A nanobody against the putative glyoxalase superfamily protein PhnB

The starting design is a 122-residue nanobody that sits against a short helix of PhnB from Actinocorallia, using both its CDR loops and its framework. Structures and binding outcomes alike are computed here, and none has been measured. Numbering is sequential along each chain, not by an antibody scheme.

Target: MSKPSIYPVVPYRDVAGAIAFLCEALGFAPHLVVKDPAGRVQHAELALDDGAGGLVMPIESADPAPMWLIVRVADLDGHHARAVAAGARVLHEPRATGYGGRDYTVVDPAGHHWTVSTYDPYAPVS

Starting design: QVQLVESGGGLVQAGGSLRLSCAASGRSLSEYTVGWFRQAPGKERDIVAAIVISSGTTYYADSVKGRFTISRDNAKNTVYLQMNSLKPEDTAVYYCNAVPSSSGSGRGEASWGQGTQVTVSS

Computed backbone of the complex, before any changes:
Amino acid sequence: MSKPSIYPVVPYRDVAGAIAFLCEALGFAPHLVVKDPAGRVQHAELALDDGAGGLVMPIESADPAPMWLIVRVADLDGHHARAVAAGARVLHEPRATGYGGRDYTVVDPAGHHWTVSTYDPYAPVS
Amino acid sequence: QVQLVESGGGLVQAGGSLRLSCAASGRSLSEYTVGWFRQAPGKERDIVAAIVISSGTTYYADSVKGRFTISRDNAKNTVYLQMNSLKPEDTAVYYCNAVPSSSGSGRGEASWGQGTQVTVSS
């Protein structure tokens, strides 16, 4: 399986809180987290374990610009139940799209939008 | 606003079973999503399972799929976690929470139980 060519760098004022949210609510897992001796996060890579190898890099920023990211999951309804239980702010509930598949969107504590989708833009079926 | 009490924890040998209960009072869980979480000593709290009460939709962490089952009894205002084929790595304090299942408006404040200890010996 080829490795992804794009790794989003996502800005946050509170990187430690962001890592906790992304892992608990959105199903990311730490791939690499480097901390200094005081416990502050110096570098972070979070993987979404869907078998495709994608990851995101939360980074500290004093003035984070909003981003909108789409992530693909196999079990959308289960992912949504997880996100709600973990306290994610749901912008819209799971629904069918006009181009195939289903999605829902959350807004994270920094104001970034995460659309969670079953749509596979590389799927050969059309 | 909703009060949650976990019960059913205890000491069990590996391969054994336990059934945890999350009993709610003060409000019906009918408009809530209920999650089970666990925290082992020195580790981060992890989500284990969740259920959207209105639809019955469930989520399970990969580490417990096929072994744990979350269910609801709406008449008793209670959510259960049936834990089968327990392993020592399942040892943790287990917590339930309830989060209002709101759409488009953000979420209300989560309610948490006090936790119940599960210890799985080898």

The helix presents target residues Asp77, Gly78, Ala81, Arg82, Val84 and Ala85. Binder Thr57 meets Asp77, Ala50 and Val52 cover Ala81, and Thr33 and Val99 rest on Val84 and Ala85. Binder Tyr59 lies over Gly78 and Arg82, hydrogen bonding to the latter, while Asn97 bonds to the Ala85 backbone. In the framework, Phe37 and Ile47 add packing, and Arg45 forms a salt bridge with target Glu24. Each trial mutates the parent sequence, meaning the best design so far, and is judged against it.

Were the binder to take on Tyr59Ser + Arg107Leu, the predicted result would be a large loss of binding. The variant has no reliable placement on the target. Serine is probably too short to replace the CDR2 tyrosine over target Gly78 and Arg82. Arg107, in CDR3, only grazes target Gly87 in the parent, but its share of the loss cannot be separated.

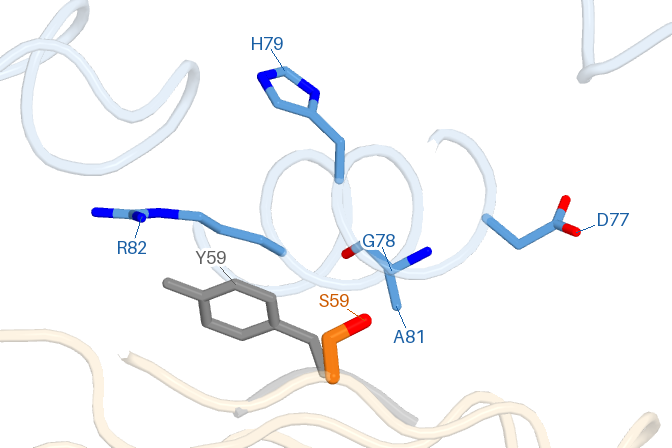
Tyr59Ser laid onto the parent's pose near target Gly78, Ala81 and Arg82, with the old side chain gray, the new one orange and target residues blue. Only one of the repeated predictions is pictured each time, with dashes for its possible hydrogen bonds; the text follows the consensus of the predictions, so the two can differ.

Taken on its own, Tyr59Met appears to disfavor binding in the model. Methionine still reaches target Gly78 and Arg82, but the hydrogen bond is gone. Either that bond or the flat, rigid ring could be what is missed.

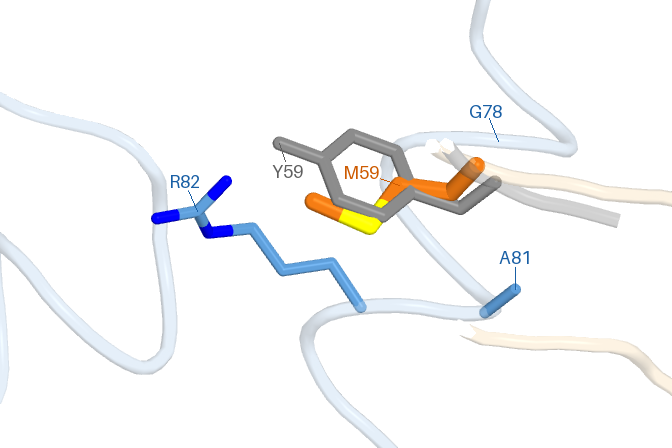
Tyr59Met beside target Gly78, Ala81 and Arg82.

The computed effect of Tyr59Asn + Val99Arg on binding is strongly detrimental, and no dependable pose emerges. The pair removes the ring and puts a long, charged side chain where CDR3 meets nonpolar target Val84 and Ala85. Either could be responsible.

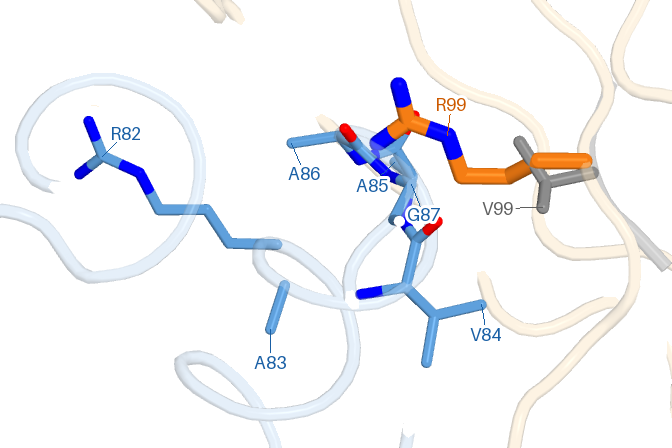
Val99Arg laid onto the parent's pose near target Val84, Ala85 and Gly87.

The predicted outcome for Thr33Tyr + Tyr59Gln, compared with the parent sequence, is a large loss. The binding position again becomes uncertain. Tyrosine may be too bulky for the CDR1 spot against target Val84 and Ala85, while glutamine offers hydrogen bonding without a ring's broad surface.

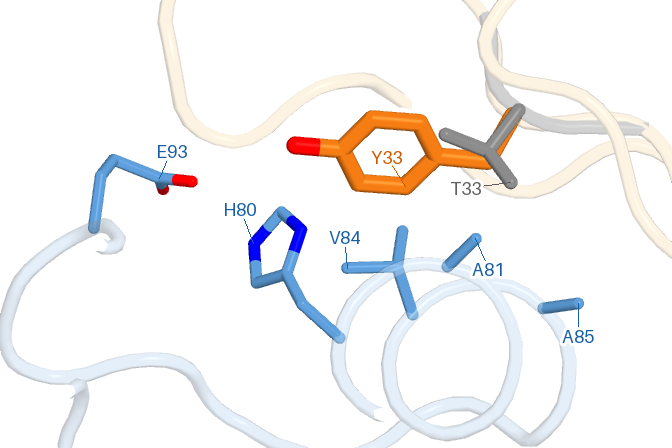
Thr33Tyr laid onto the parent's pose near target Ala81, Val84 and Ala85.

Incorporating Asn97His is expected to boost affinity. This CDR3 position keeps its hydrogen bond to the target Ala85 backbone, while binder Phe37 gains contact with target Ala86 and binder Val99 with target Gly87. The larger polar ring seems to seat the binder better around the end of the helix. His97 is carried forward.

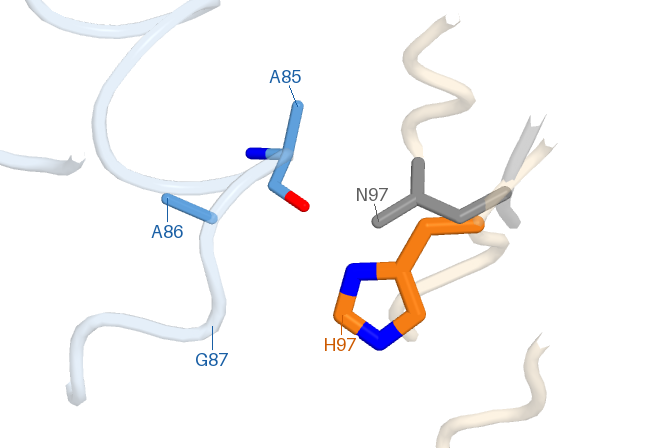
Asn97His beside target Ala85, Ala86 and Gly87.

Versus the parent sequence, the Thr57Ser + Val99Thr variant is predicted to bind about equally well. Ser57 only brushes target Asp77 and Ala81. Thr99 gives up contact with target Ala85 and Gly87, but stays against Val84 and hydrogen bonds to its backbone, which may compensate. Neither mutation is kept.

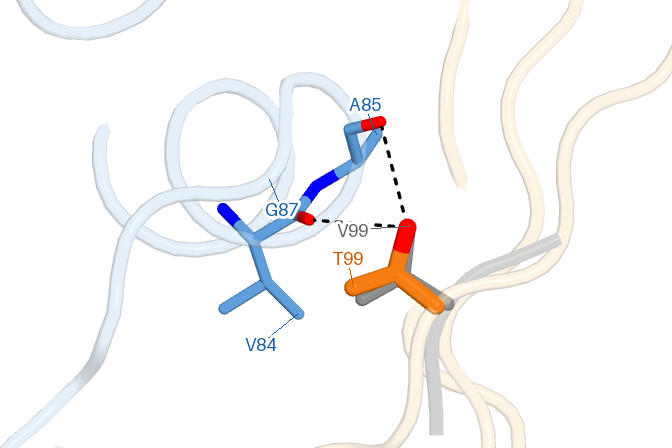
Val99Thr beside target Val84, Ala85 and Gly87.

Were the binder to take on Tyr59Val, modelled binding would fall sharply. The complex can no longer be placed with confidence, and this time position 59 alone is responsible. A short, branched side chain probably cannot span target Gly78 and Arg82, however hydrophobic it is.

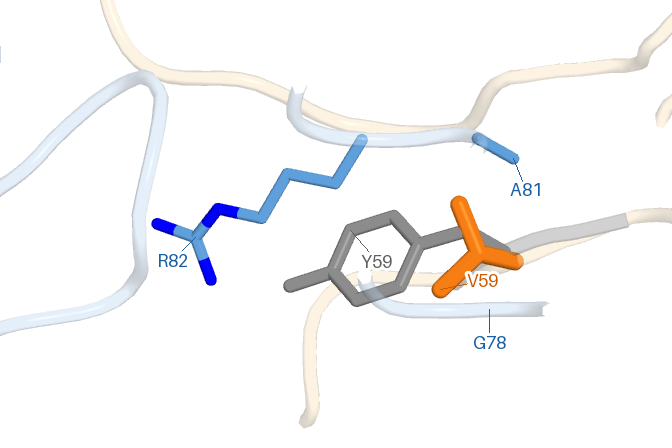
Tyr59Val laid onto the parent's pose near target Gly78, Ala81 and Arg82.

Taken together, Thr57Ser + Tyr59Leu appear to disfavor predicted binding heavily, leaving no trustworthy pose. Ser57 is tolerated alongside Thr99, so suspicion falls on leucine, which lacks a flat face to lay over target Gly78.

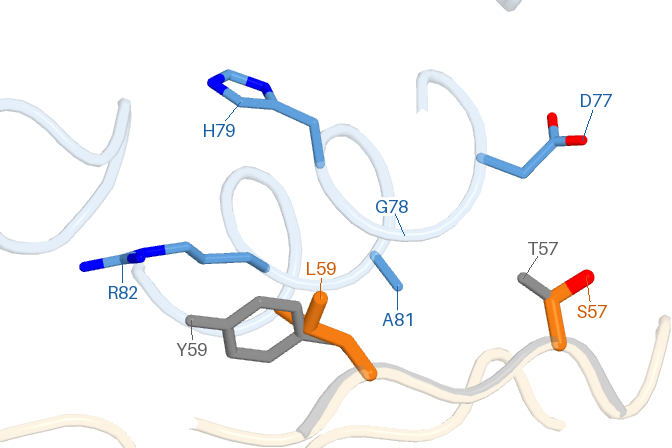
Tyr59Leu and Thr57Ser laid onto the parent's pose near target Asp77, Gly78 and Arg82.

The computed effect of Tyr59Phe + Gly104Asp on binding is favorable. Phenylalanine keeps the packing against target Gly78 and Arg82 without the hydrogen bond, suggesting that the ring matters more than the hydroxyl. Position 104, in CDR3, has no stable target contact before or after. The contacts do not explain the gain, and neither mutation can be credited alone. Both enter the parent sequence.

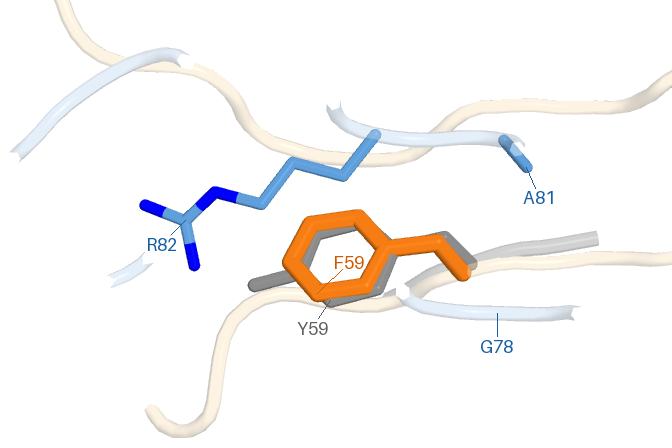
Tyr59Phe beside target Gly78, Ala81 and Arg82.

For Thr33Val + Val52Pro, the predicted outcome relative to the parent sequence is a large loss, with no well-defined placement. In the parent, both positions touch target Ala81, and Thr33 also meets Val84 and Ala85. Valine keeps threonine's shape but drops its hydroxyl, while proline may distort the CDR2 backbone.

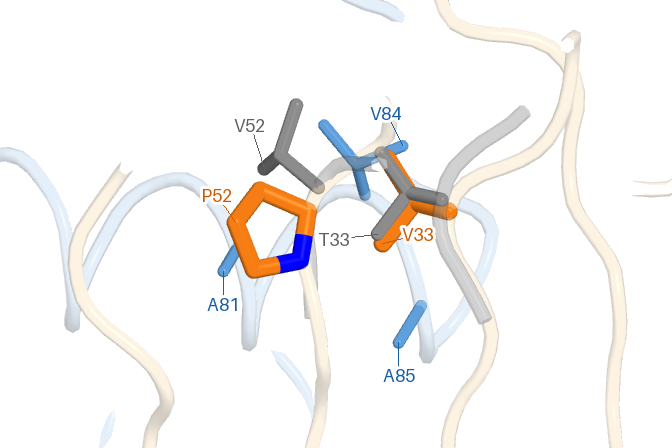
Thr33Val and Val52Pro with target Ala81, Val84 and Ala85.

Incorporating Thr57Ala + Ser101Thr is expected to raise affinity. Alanine maintains the contact with target Asp77, so a hydroxyl seems unnecessary there. In CDR3, Ser101 only skims target Val84, whereas Thr101 rests against Glu93 in a target loop. That new contact is a plausible source of the gain, though it is not tested separately. Both mutations are carried forward.

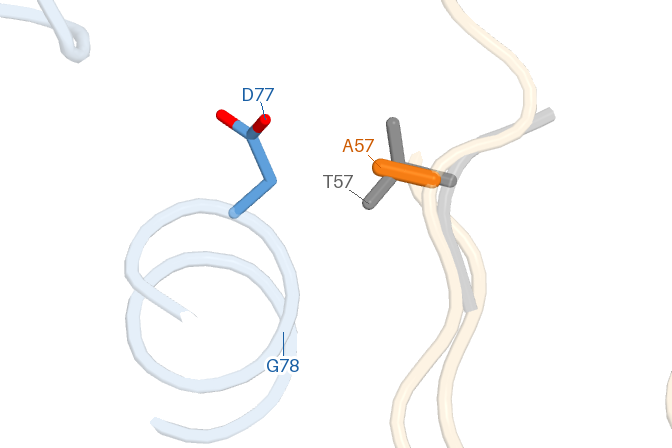
Thr57Ala beside target Asp77 and Gly78.

Versus the parent sequence, the Gly35Ser + Thr58Asp variant is predicted to be much the weaker binder. Both positions remain marginal contacts, 35 with target Ala85 and 58 with target Asp75 and Gly78. Elsewhere, binder Thr33 loses target Ala81 and Ala85, binder Phe37 loses target Ala86, and binder Glu44 approaches the like charge of target Glu24. A side chain at 35 may displace the helix, and Asp58 may be repelled by target Asp75.

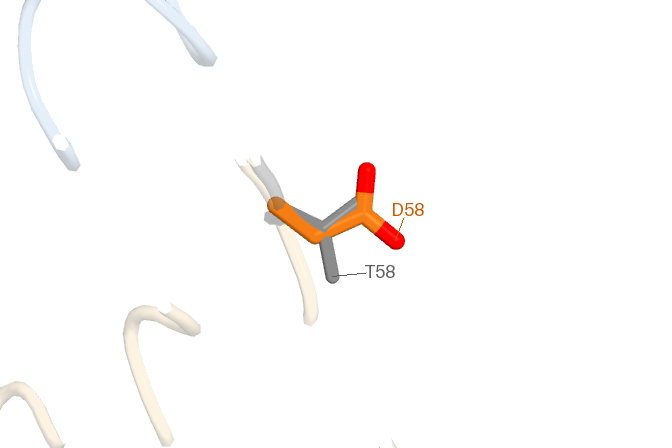
Thr58Asp, with no target residue close enough to be drawn.

Were the binder to take on Val99Ser, the expected result would be weaker binding. Like threonine before it, serine touches target Val84, bonds to its backbone and loses Ala85. Threonine's better showing, albeit with a second mutation and a different parent, suggests that a branched side chain of valine's size fills this space best.

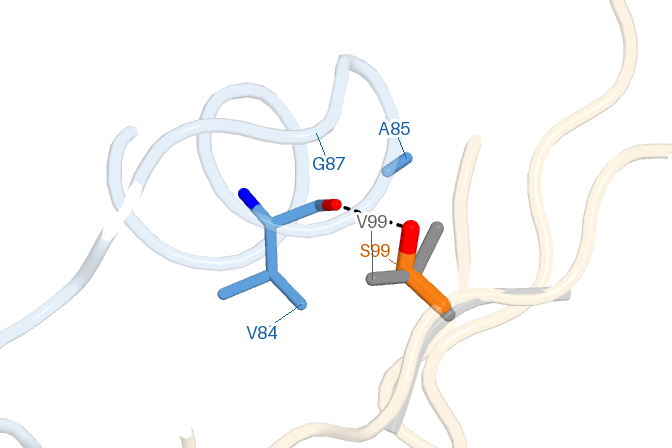
Val99Ser beside target Val84, Ala85 and Gly87.

As a pair, Thr33Leu + Phe59Leu appear strongly unfavorable for modelled binding, and the pose becomes unreliable. Leucine removes the ring over target Gly78 and Arg82 and adds bulk against Ala81, Val84 and Ala85. Every variant with a change at 33 also carries another suspect mutation, so that position's tolerance remains uncertain.

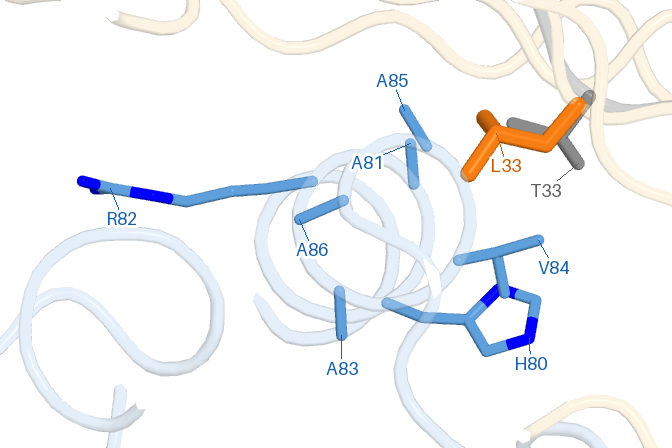
Thr33Leu laid onto the parent's pose near target Ala81, Val84 and Ala85.

The computed effect of Gly35Thr on binding is severely detrimental. Threonine presses on target Ala85, which glycine scarcely reaches, and binder Thr33 and Phe37 both lose that residue, with Thr33 also losing Ala81. New contacts, including binder Ile47 with target Ala85 and binder Phe59 with target Ala81, do not compensate. As with Ser35, the likely reading is that Ala85 needs the room glycine leaves.

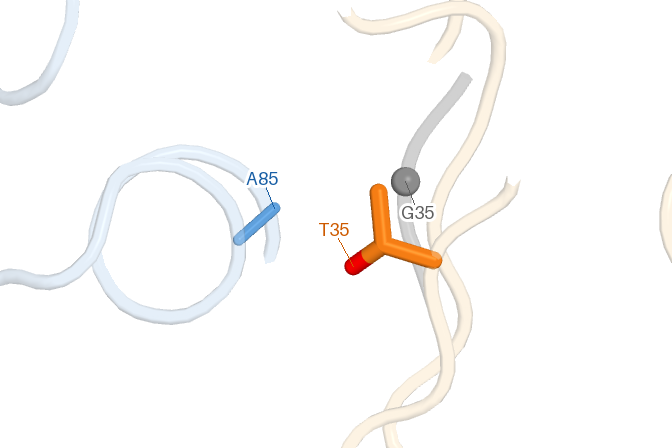
Gly35Thr beside target Ala85.

The predicted outcome for Ser103Gly, set against the parent sequence, is a wash. This CDR3 position loses its hydrogen bond to the backbone of target Val90 and makes no lasting contact in its place, so that bond seems to contribute little. Ser103 stays.

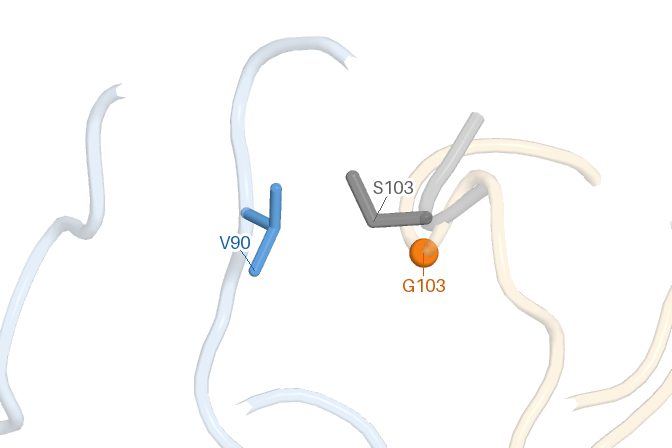
Ser103Gly near target Val90.

Incorporating Val99Ile + Ser103Arg is expected to reduce affinity. Ile99 keeps target Val84 but trades Ala85 for Gly87, and binder Phe37 loses target Ala86. Arg103 gives up the bond to target Val90 and brings positive charge near target Arg89. Since that bond appears dispensable, repulsion or the extra bulk at 99 is the likelier cause.

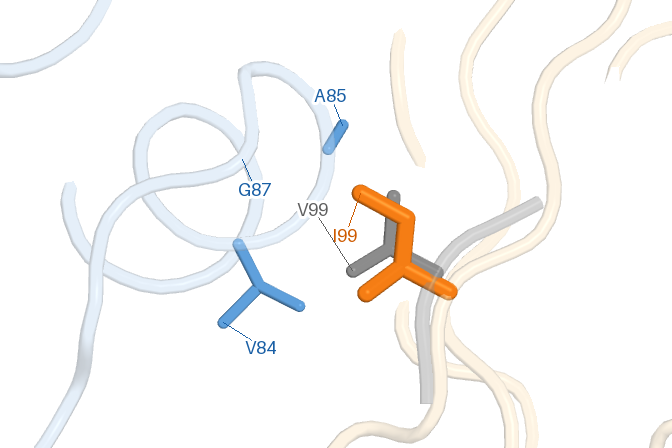
Val99Ile beside target Val84, Ala85 and Gly87.

The best design overall carries Thr57Ala + Tyr59Phe + Asn97His + Ser101Thr + Gly104Asp. It is predicted to bind far better than the start, with a confidently modelled interface. In its framework, Ile47 makes a backbone hydrogen bond to target Glu24, the starting Arg45 salt bridge is no longer seen, and Asp46 lies near the like charge of Glu24.

Final design: QVQLVESGGGLVQAGGSLRLSCAASGRSLSEYTVGWFRQAPGKERDIVAAIVISSGATFYADSVKGRFTISRDNAKNTVYLQMNSLKPEDTAVYYCHAVPTSSDSGRGEASWGQGTQVTVSS

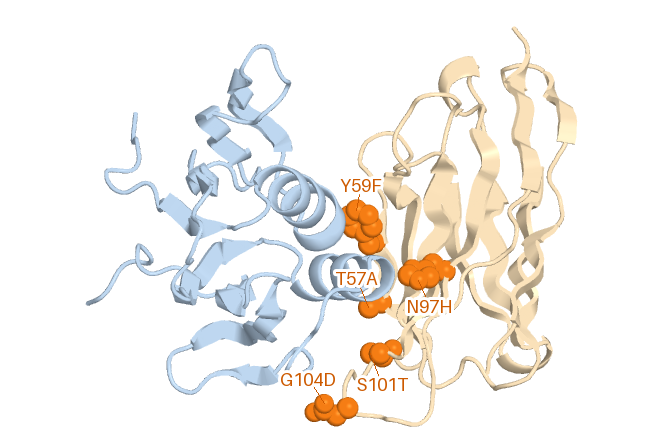
The whole final complex, with the target pale blue, the binder pale orange and the side chains that differ from the start as orange spheres.

Against this target, the predictions favor a close fit around the small residues of the helix. The clearest preference is for an aromatic ring at binder position 59, over target Gly78 and Arg82, where phenylalanine suffices. Around target Val84 and Ala85, they favor glycine at binder position 35, histidine at 97 to bond to the backbone, and valine or perhaps threonine at 99. Binder Thr33, Phe37, Ile47, Ala50 and Val52 complete the packing and are best retained, though the evidence for them is indirect. At the edges, alanine at 57 and threonine at 101 are favored as a pair, while the hydrogen bond from 103 appears optional.

The predictions argue against a nonaromatic residue at binder position 59, a side chain at 35, and serine at 99. Less certainly, because these come in paired mutations, they also disfavor bulk at 33 or 99, proline at 52, and like charges placed near target Asp75 or Arg89.